Side-chain replacements in a minibinder against a DUF736 protein

The target was a DUF736 domain-containing protein from Alphaproteobacteria.

Target sequence: MAQIGTFTAKDGSYTGTIRTMTINVKAQLIPNKDKGSDGAPDFRLYAGGAELGAAWRQDSKDGERAYLAVKLDDPSFAAPVRAAFFENEKEGTGVMVWNRAKASA

Starting binder sequence: SEELDREFRLTADEVLVLANLFIEADGDPKEFLRRARRMDRRSAAARRAHRIVMEIERRTGGSDDRTHDAIVGLVGASAHKLLNENQ

Computed backbone of the complex, before any changes:
């Protein structure tokens, strides 16, 4: 299965690997400290210094079982990619699960 | 929780089925459960994912929020285990 990636937490950021059939890159999910606008992402995602996307925290009612909604886009992608990122604070890890959006048909 | 993870350990396909429901529901527990109840059940993974969601809903007394949160935890725990096992 090529649609799950593992990340390790460090200082509020996550570092890991995004692996698909066509992509295998190291990536960083870095907290976005810009809190000035509604809808601003909670994290930005980078690979090799390039910003590939962003993530928004999807809080539960009590705030304890949240995940991040992730959007990735790059000119090399046939279509934008949406993913879910599941944090594990006790282990200091995170897991990204994604499916490729269908190419325009 | 760890009890749910032991009882309902998900396969990779089941993790993907449930993660897609979260993505499509865009963070809304009611929409997640609406989609889960109406999901396509042609594959074995979809059928088992559906059964697990309905059983957890039963255990929470039908609470959309508690059911959604429990499934988030289950999917996350299962996904972490799958990656460790593939090593």
């Amino acid at each position: 299965m090529a649609q799950i990636g593992t990340f390790t937490a460090k200082d509020g950021s996550y570092t890991g690997t995004i692996r698909t059939m066509t992509i295998n890159v190291k990536a960083q999910l870095i907290p976005n400290k810009d809190k000035g606008s509604d809808g601003a992402p909670d994290f930005r995602l980078y690979a090799g210094g390039a910003e590939l996307g962003a993530a928004w925290r999807q809080d539960s009612k009590d705030g304890e079982r949240a995940y991040l909604a992730v959007k990735l886009d790059d000119p090399s992608f046939a279509a934008p990619v949406r993913a879910a990122f599941f944090e594990n604070e006790k282990e200091g890890t995170g897991v990204m699960v994604w499916n490729r959006a269908k190419a325009s048909a | 929780s760890e009890e749910l993870d032991r009882e309902f350990r998900l396969t990779a396909d089941e993790v993907l089925v449930l993660a897609n429901l979260f993505i499509e529901a865009d963070g809304d527990p009611k929409e997640f459960l609406r989609r889960a109840r109406r999901m396509d059940r042609r594959s074995a993974a979809a059928r088992r994912a559906h059964r697990i969601v309905m059983e957890i809903e039963r255990r929470t007394g039908g609470s959309d929020d508690r059911t959604h949160d429990a499934i988030v935890g289950l999917v996350g725990a299962s996904a972490h285990k799958l990656l460790n096992e593939n090593q």

None of these binders was made or assayed, and all structures and effects on binding are predictions.

1. The replacements A12I and A79L were predicted to weaken binding relative to the starting design, which remained the parent, the best design so far. Binder A12 had rested against target M1, and A79 against target V95. The mutant could not be placed reliably on the target. Both new side chains were larger, so crowding at either site was a plausible cause.

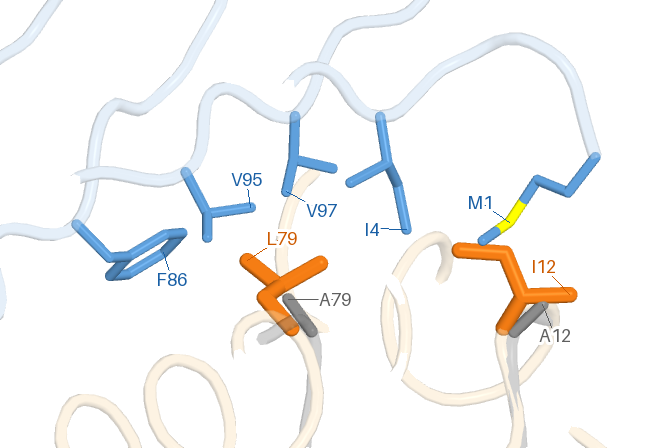
A79L and A12I laid onto the parent's pose near target M1, F86 and V95, with old side chains gray, new ones orange and target residues blue. Here and below, any dashes link polar atoms that lie close in one sampled model; only those that persist from model to model count as bonds in the text.

2. With A19K and A79G, the mutant was predicted to bind far more weakly. The parent's alanines had met target V97 and V95, respectively, and no dependable complex emerged without them. Lysine would bring a long, charged side chain to a nonpolar contact, while glycine would remove a methyl group and could loosen the helix. Either might have caused the loss.

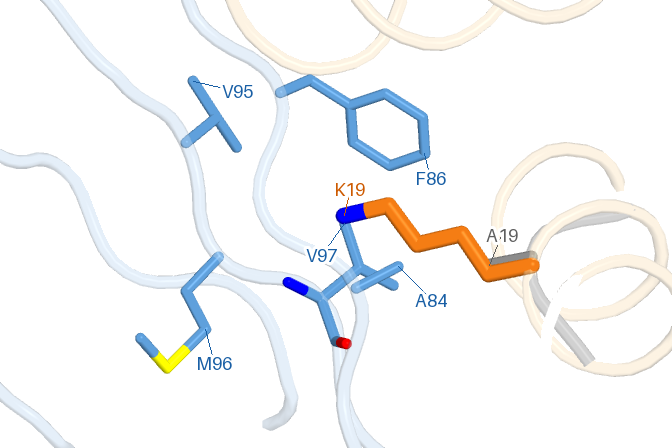
A19K laid onto the parent's pose, with target F86, V95 and V97.

3. The predicted effect of D69A with N84R was positive, and this mutant became the parent. Binder D69 had lain near the like charge of target D62, whereas alanine only grazed target S60 and R65. Binder N84 had lacked a steady partner, but arginine formed a salt bridge with target E91. Elsewhere, binder H80 gained contact with target N88, while V72 lost target F86 and L83 lost target G5. Relief of repulsion, the new ion pair or both could have accounted for the gain.

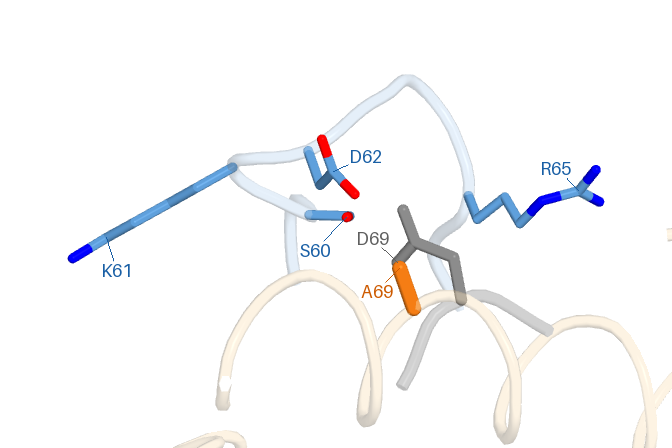
D69A beside target S60, K61, D62 and R65.

4. A mutant carrying V75Y and L83T was far inferior by the score. In the parent, V75 had leaned on target F86, and L83 had covered target I4, T6 and V95. The mutant's placement was uncertain. Tyrosine may have been too large for the space beside F86, or threonine too polar for a largely hydrophobic strand surface.

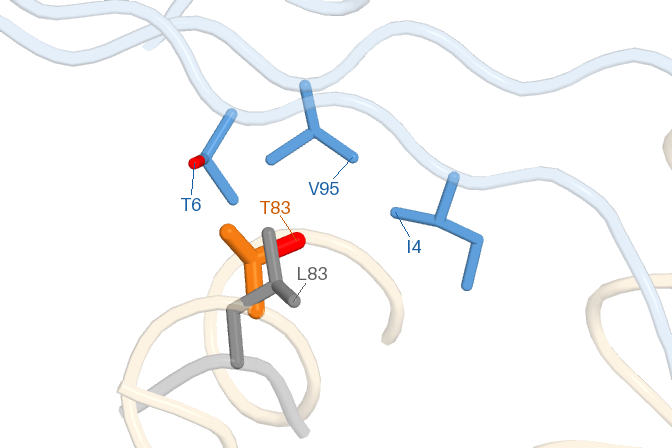
L83T superimposed on the parent's pose, with target I4, T6 and V95.

5. Together, I23S and R66H were predicted to weaken binding greatly. Binder I23 had lain against target R82 and A83 and made a backbone hydrogen bond to R82, while binder R66 had no lasting contact. Although the mutant gave no trustworthy pose, the exchange of a hydrophobic side chain for a small polar one at position 23 seemed the likelier cause.

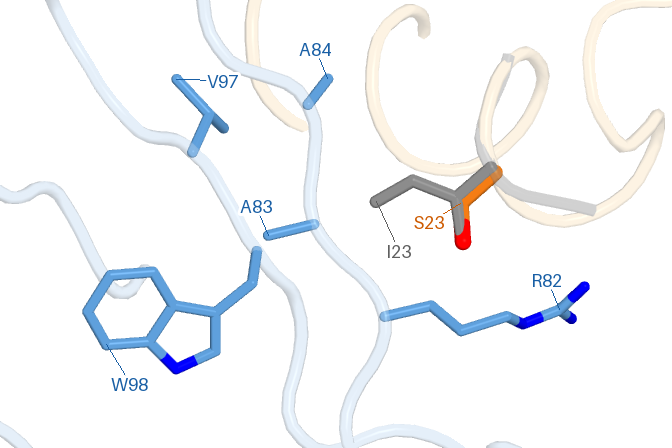
I23S laid onto the parent's pose among target R82, A83, A84 and W98.

6. For F22S with H68R, the predicted effect was strongly negative. The ring of binder F22 had pressed against target Y67, which binder H68 only brushed, and the mutant's binding mode was unresolved. Serine probably left the tyrosine without an important nonpolar partner, though a penalty from the new arginine could not be excluded.

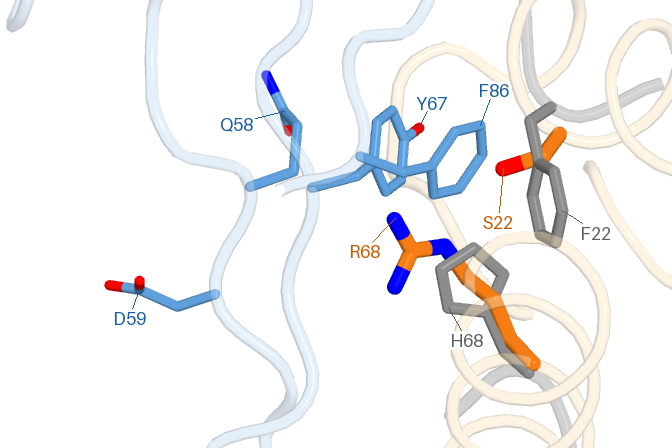
F22S and H68R overlaid on the parent's pose near target Q58, Y67 and F86.

7. The pair I23E and R66Y gave a mutant predicted to bind far more weakly. No reliable arrangement was found for it. As in mutant 5, a polar group had displaced the isoleucine lying on target R82 and A83, alongside a change at a position with no steady contact. The repetition suggested that binder position 23 needed a nonpolar side chain.

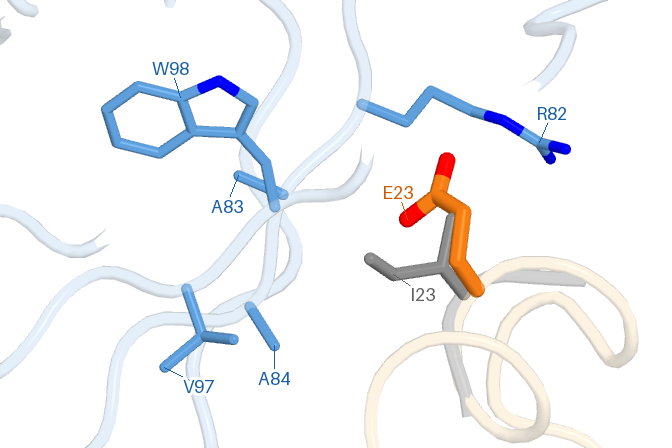
I23E laid onto the parent's pose, with target R82, A83, A84 and V97.

8. Combining D13L with A79Y was predicted to weaken binding sharply. Binder D13 had made only glancing contact with target M1, as had A79 with target V95 in this parent. The new contacts could not be assigned with confidence. Leucine, glycine and tyrosine at position 79 had now all appeared in inferior mutants, which suggested a site suited to alanine, although none was tried alone.

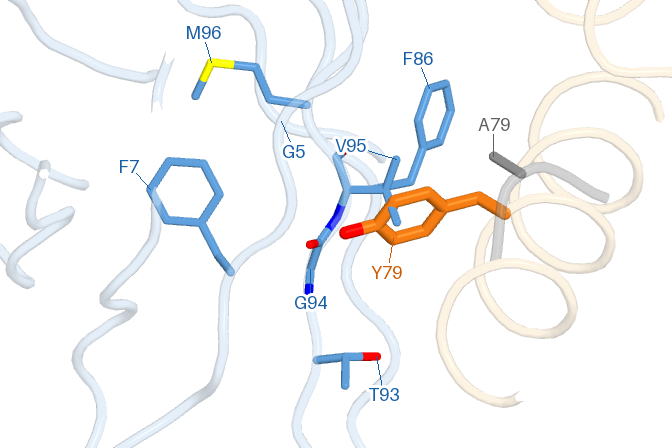
A79Y superimposed on the parent's pose near target F86, T93, G94 and V95.

9. With F22I and R66E, the mutant was predicted to bind far more tightly, and both replacements were carried forward. Binder F22 had engaged target Y67, whereas isoleucine reached both Y67 and F86. Binder I23 also gained target A84, and V72 regained target F86. Position 66 had no steady partner before or after. The branched aliphatic side chain therefore seemed to seat the binder better against the target's aromatic residues, although the charge reversal could have contributed.

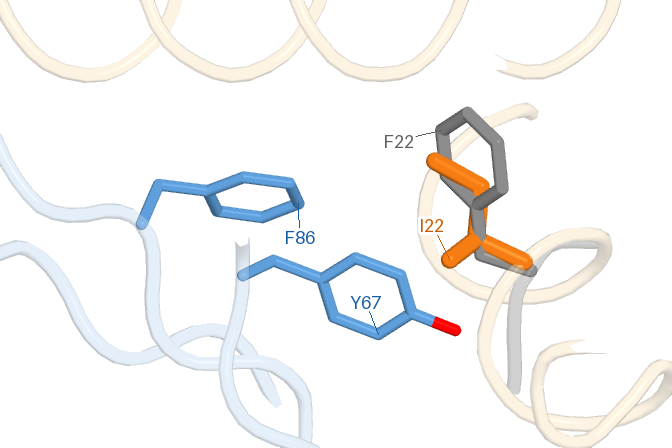
F22I beside target Y67 and F86.

10. The replacements I22M and V72D had a large negative predicted effect. In the parent, both positions had rested on target Y67 and F86. The mutant adopted a different pose, with M22 on target I4 and D72 against target M1 and A2, hydrogen-bonded to the backbone of A2. The cost of burying a carboxylate against aromatic rings may have disfavored the original pose, and the flexible methionine may also have fitted less well.

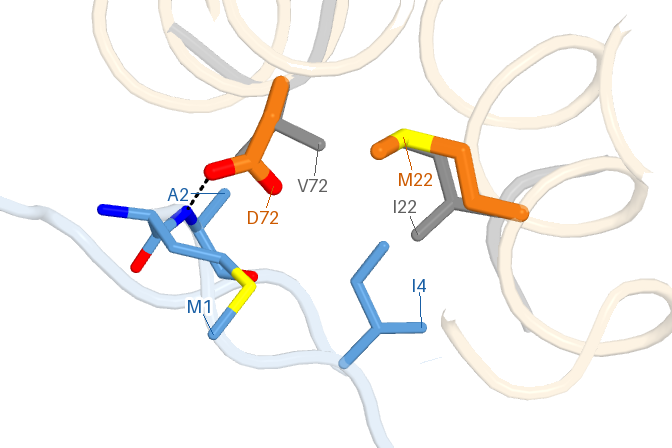
V72D and I22M near target M1, A2 and I4, with the parent laid onto the new pose.

11. Pairing I23E with Q87N produced a mutant far inferior by the score. Binder E23 kept the isoleucine's contacts with target R82, A83 and A84, and added a salt bridge and a backbone hydrogen bond to R82. Binder position 87 lost only a faint contact with target T6. The added bonds did not explain the decline. One reading, consistent with mutants 5 and 7, was that they could not repay the cost of stripping water from a polar group at a site suited to isoleucine.

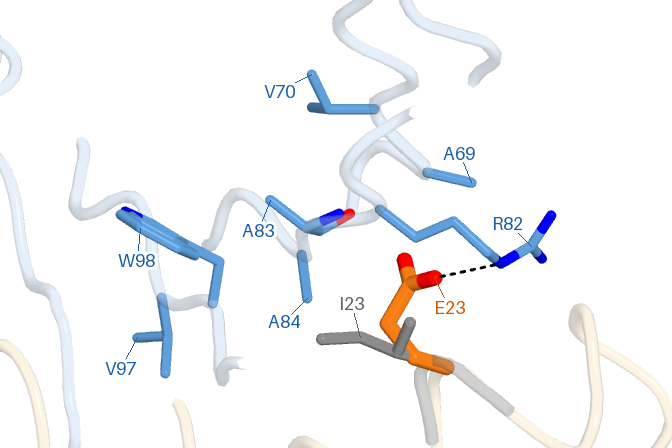
I23E among target R82, A83, A84, V97 and W98.

12. E66R and L83V together were predicted to strengthen binding, and the mutant became the parent. The first replacement restored the original arginine, still without a steady partner. Binder V83 kept the leucine's contacts with target T6 and V95 but gave up target I4, so the contacts offered no clear reason for the gain. A compact hydrophobic side chain may simply have fitted the strand surface more easily.

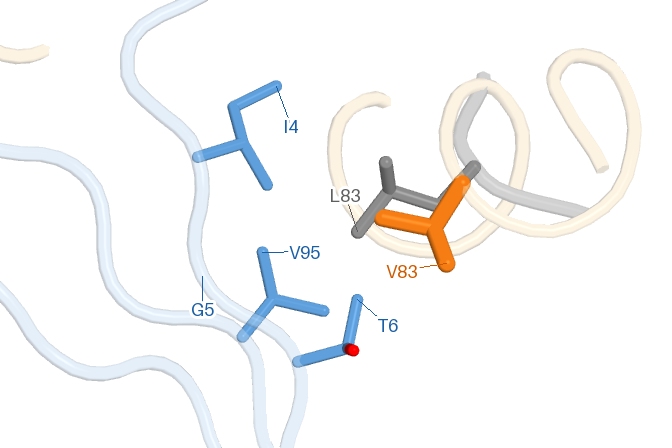
L83V facing target I4, G5, T6 and V95.

13. Predicted binding was essentially unchanged by E24Q with R66E, and the parent was kept. Binder E24 had skimmed target R82 and N99, while glutamine skimmed only R82, and the hydrogen bond from binder N20 to target N99 disappeared. Position 66 again had no steady contact. Its apparent indifference to charge pointed toward F22I and L83V as the useful replacements in mutants 9 and 12, without strictly isolating them.

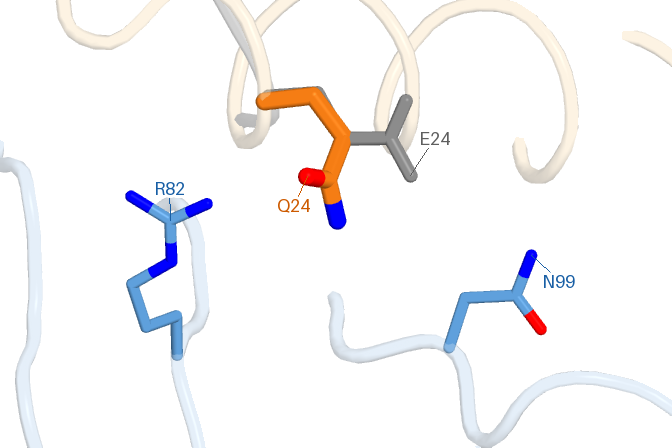
E24Q beside target R82 and N99.

14. The mutant bearing N20S and H80L was predicted to bind more weakly. Binder H80 had nestled against target N88, T93, G94 and V95, with hydrogen bonds to T93 and the backbone of F86. Leucine, whose side chain cannot form such bonds, made only light contact there, and binder S20 lacked the asparagine's hydrogen bond to target N99. Binder L16 gained target A2, but I23 lost target W98 and V83 lost target V95. Since mutant 13 had tolerated losing the N99 bond, removal of the histidine was the likelier cause.

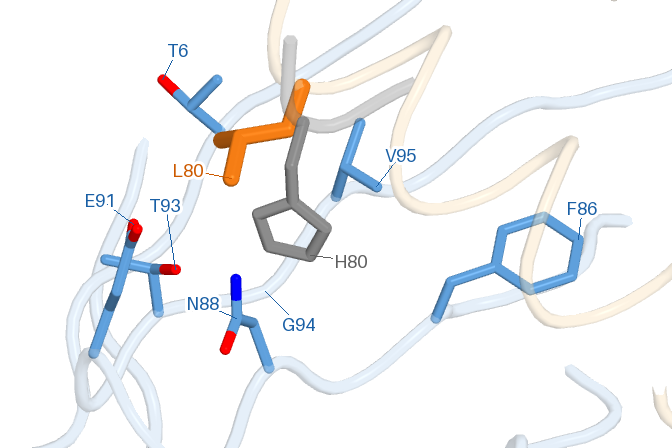
H80L among target F86, N88, T93, G94 and V95.

15. By the score, E24D with A69M was level with the parent, and neither was retained. Binder D24 kept a marginal contact with target R82, and M69 grazed target S60 and E64 where alanine had grazed S60 and R65. Binder N20 settled against target N99, while I23 lost target W98. Both replaced positions appeared to lie on a tolerant rim.

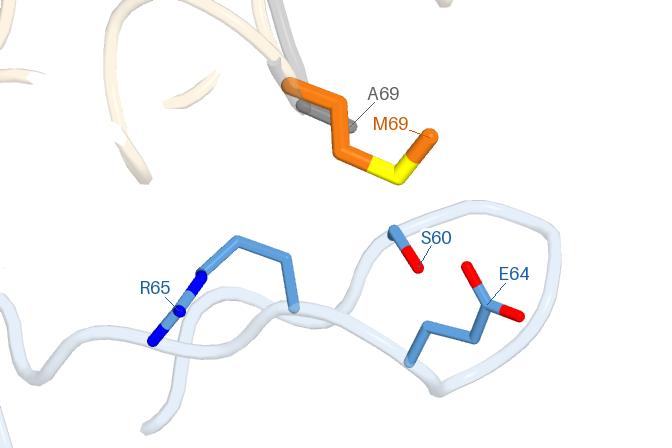
A69M near target S60, E64 and R65.

16. The predicted effect of E2Y and D26P was neutral, leaving the parent in place. Binder position 2 lost a slight contact with target R65. In a binder loop, P26 brushed target Q58 and Y67 as aspartate had, and also reached target A69. Such light contacts probably contributed little, and the bond between binder N20 and target N99 again vanished without evident cost.

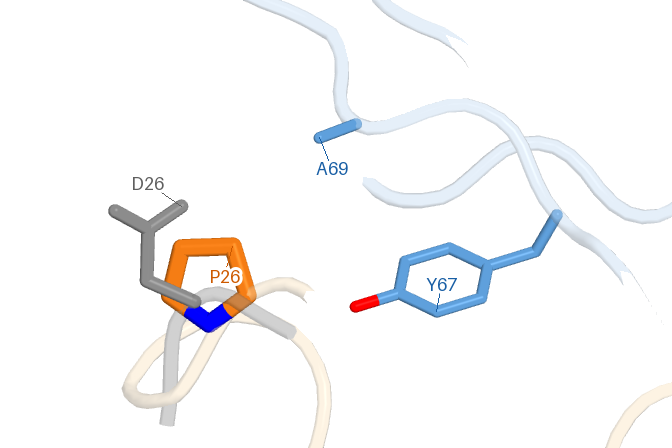
D26P beside target Y67 and A69.

17. With L16F and N20T, the mutant was predicted to bind about as tightly as the parent, which was kept. Binder L16 had contacted target Q3, whereas phenylalanine spread over target A2, Q3, I4 and V97. Binder T20 retained only a faint touch on target N99 in place of the hydrogen bond. The broader packing either added little or was offset by the accompanying change.

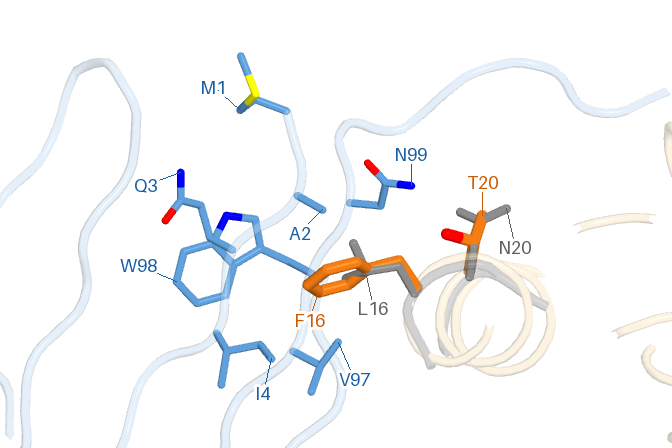
L16F and N20T with target A2, Q3, I4, V97 and N99.

18. D65R combined with H80S was inferior by the score. Binder position 65 lost a slight contact with target K61, whose charge an arginine might repel. Binder S80 only grazed target N88 and V95, lacking the histidine's close fit and hydrogen bonds, and binder N20 lost its bond to target N99. Taken with mutant 14, this suggested that position 80 needed both bulk and polar atoms, of which leucine and serine each supplied only one.

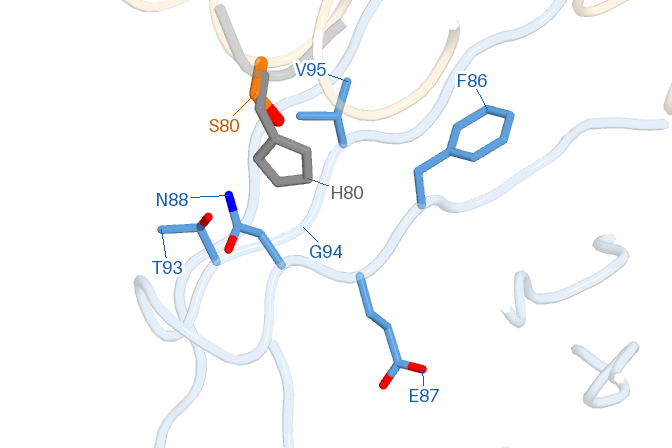
H80S among target F86, N88, T93, G94 and V95.

19. E2S and E24Q made no appreciable difference to predicted binding and were not carried forward. Binder S2 gave up the glutamate's weak contact with target R65, while Q24 skimmed target R82 and N99 much as E24 had. Neither acidic side chain seemed to have gained much from its neighboring target arginine.

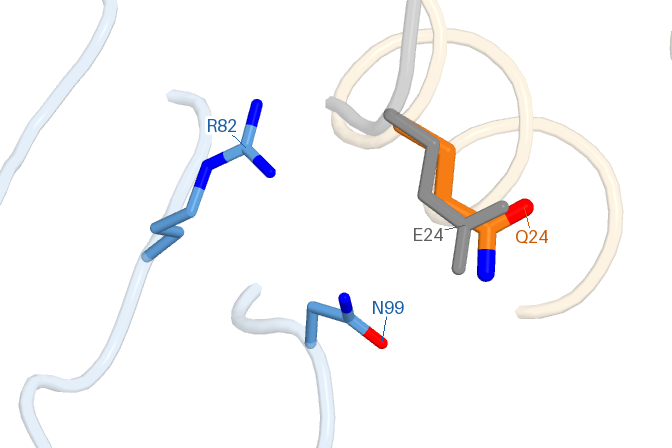
E24Q with target R82 and N99.

The best design overall was mutant 12, which differed from the start by F22I, D69A, L83V and N84R. It was predicted to bind far more tightly than the starting design, and its interface was modelled with confidence.

Final binder sequence: SEELDREFRLTADEVLVLANLIIEADGDPKEFLRRARRMDRRSAAARRAHRIVMEIERRTGGSDDRTHAAIVGLVGASAHKLVRENQ

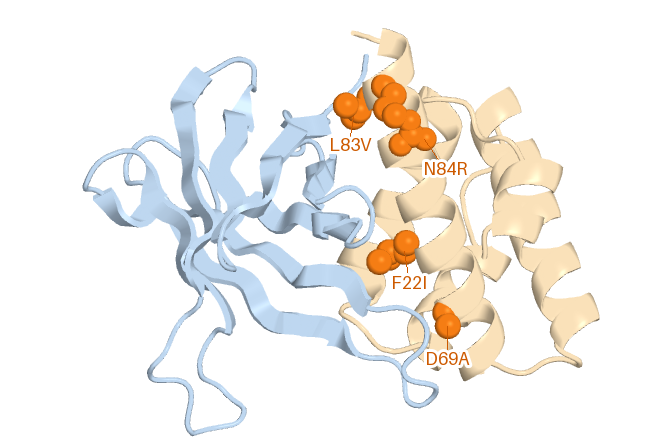
The whole final complex, with the target pale blue, the binder pale orange and side chains that differ from the start as orange spheres.

The predictions favored a binder that laid compact nonpolar side chains from its second and fifth helices across the target's strands. Binder I22, V72 and V75 covered the aromatic patch at target Y67 and F86, and I23 lay against target R82, A83, A84 and W98. Alanine appeared to suit binder positions 19 and 79, opposite target V97 and V95, and valine suited position 83, beside target T6 and V95. The main polar anchor was binder H80, which combined close packing with hydrogen bonds to target T93 and the F86 backbone. At the rim, the favored combination was an uncharged residue at binder position 69 with arginine at 84, while positions 2, 16, 20, 24, 26 and 66 tolerated some variation.

Because replacements came in pairs, the features to avoid remained inferences. The predictions disfavored charged or small polar side chains at the hydrophobic contacts, even where a salt bridge could form, as well as added bulk at binder positions 19, 75 and 79, glycine at 79, and loss of the histidine at 80.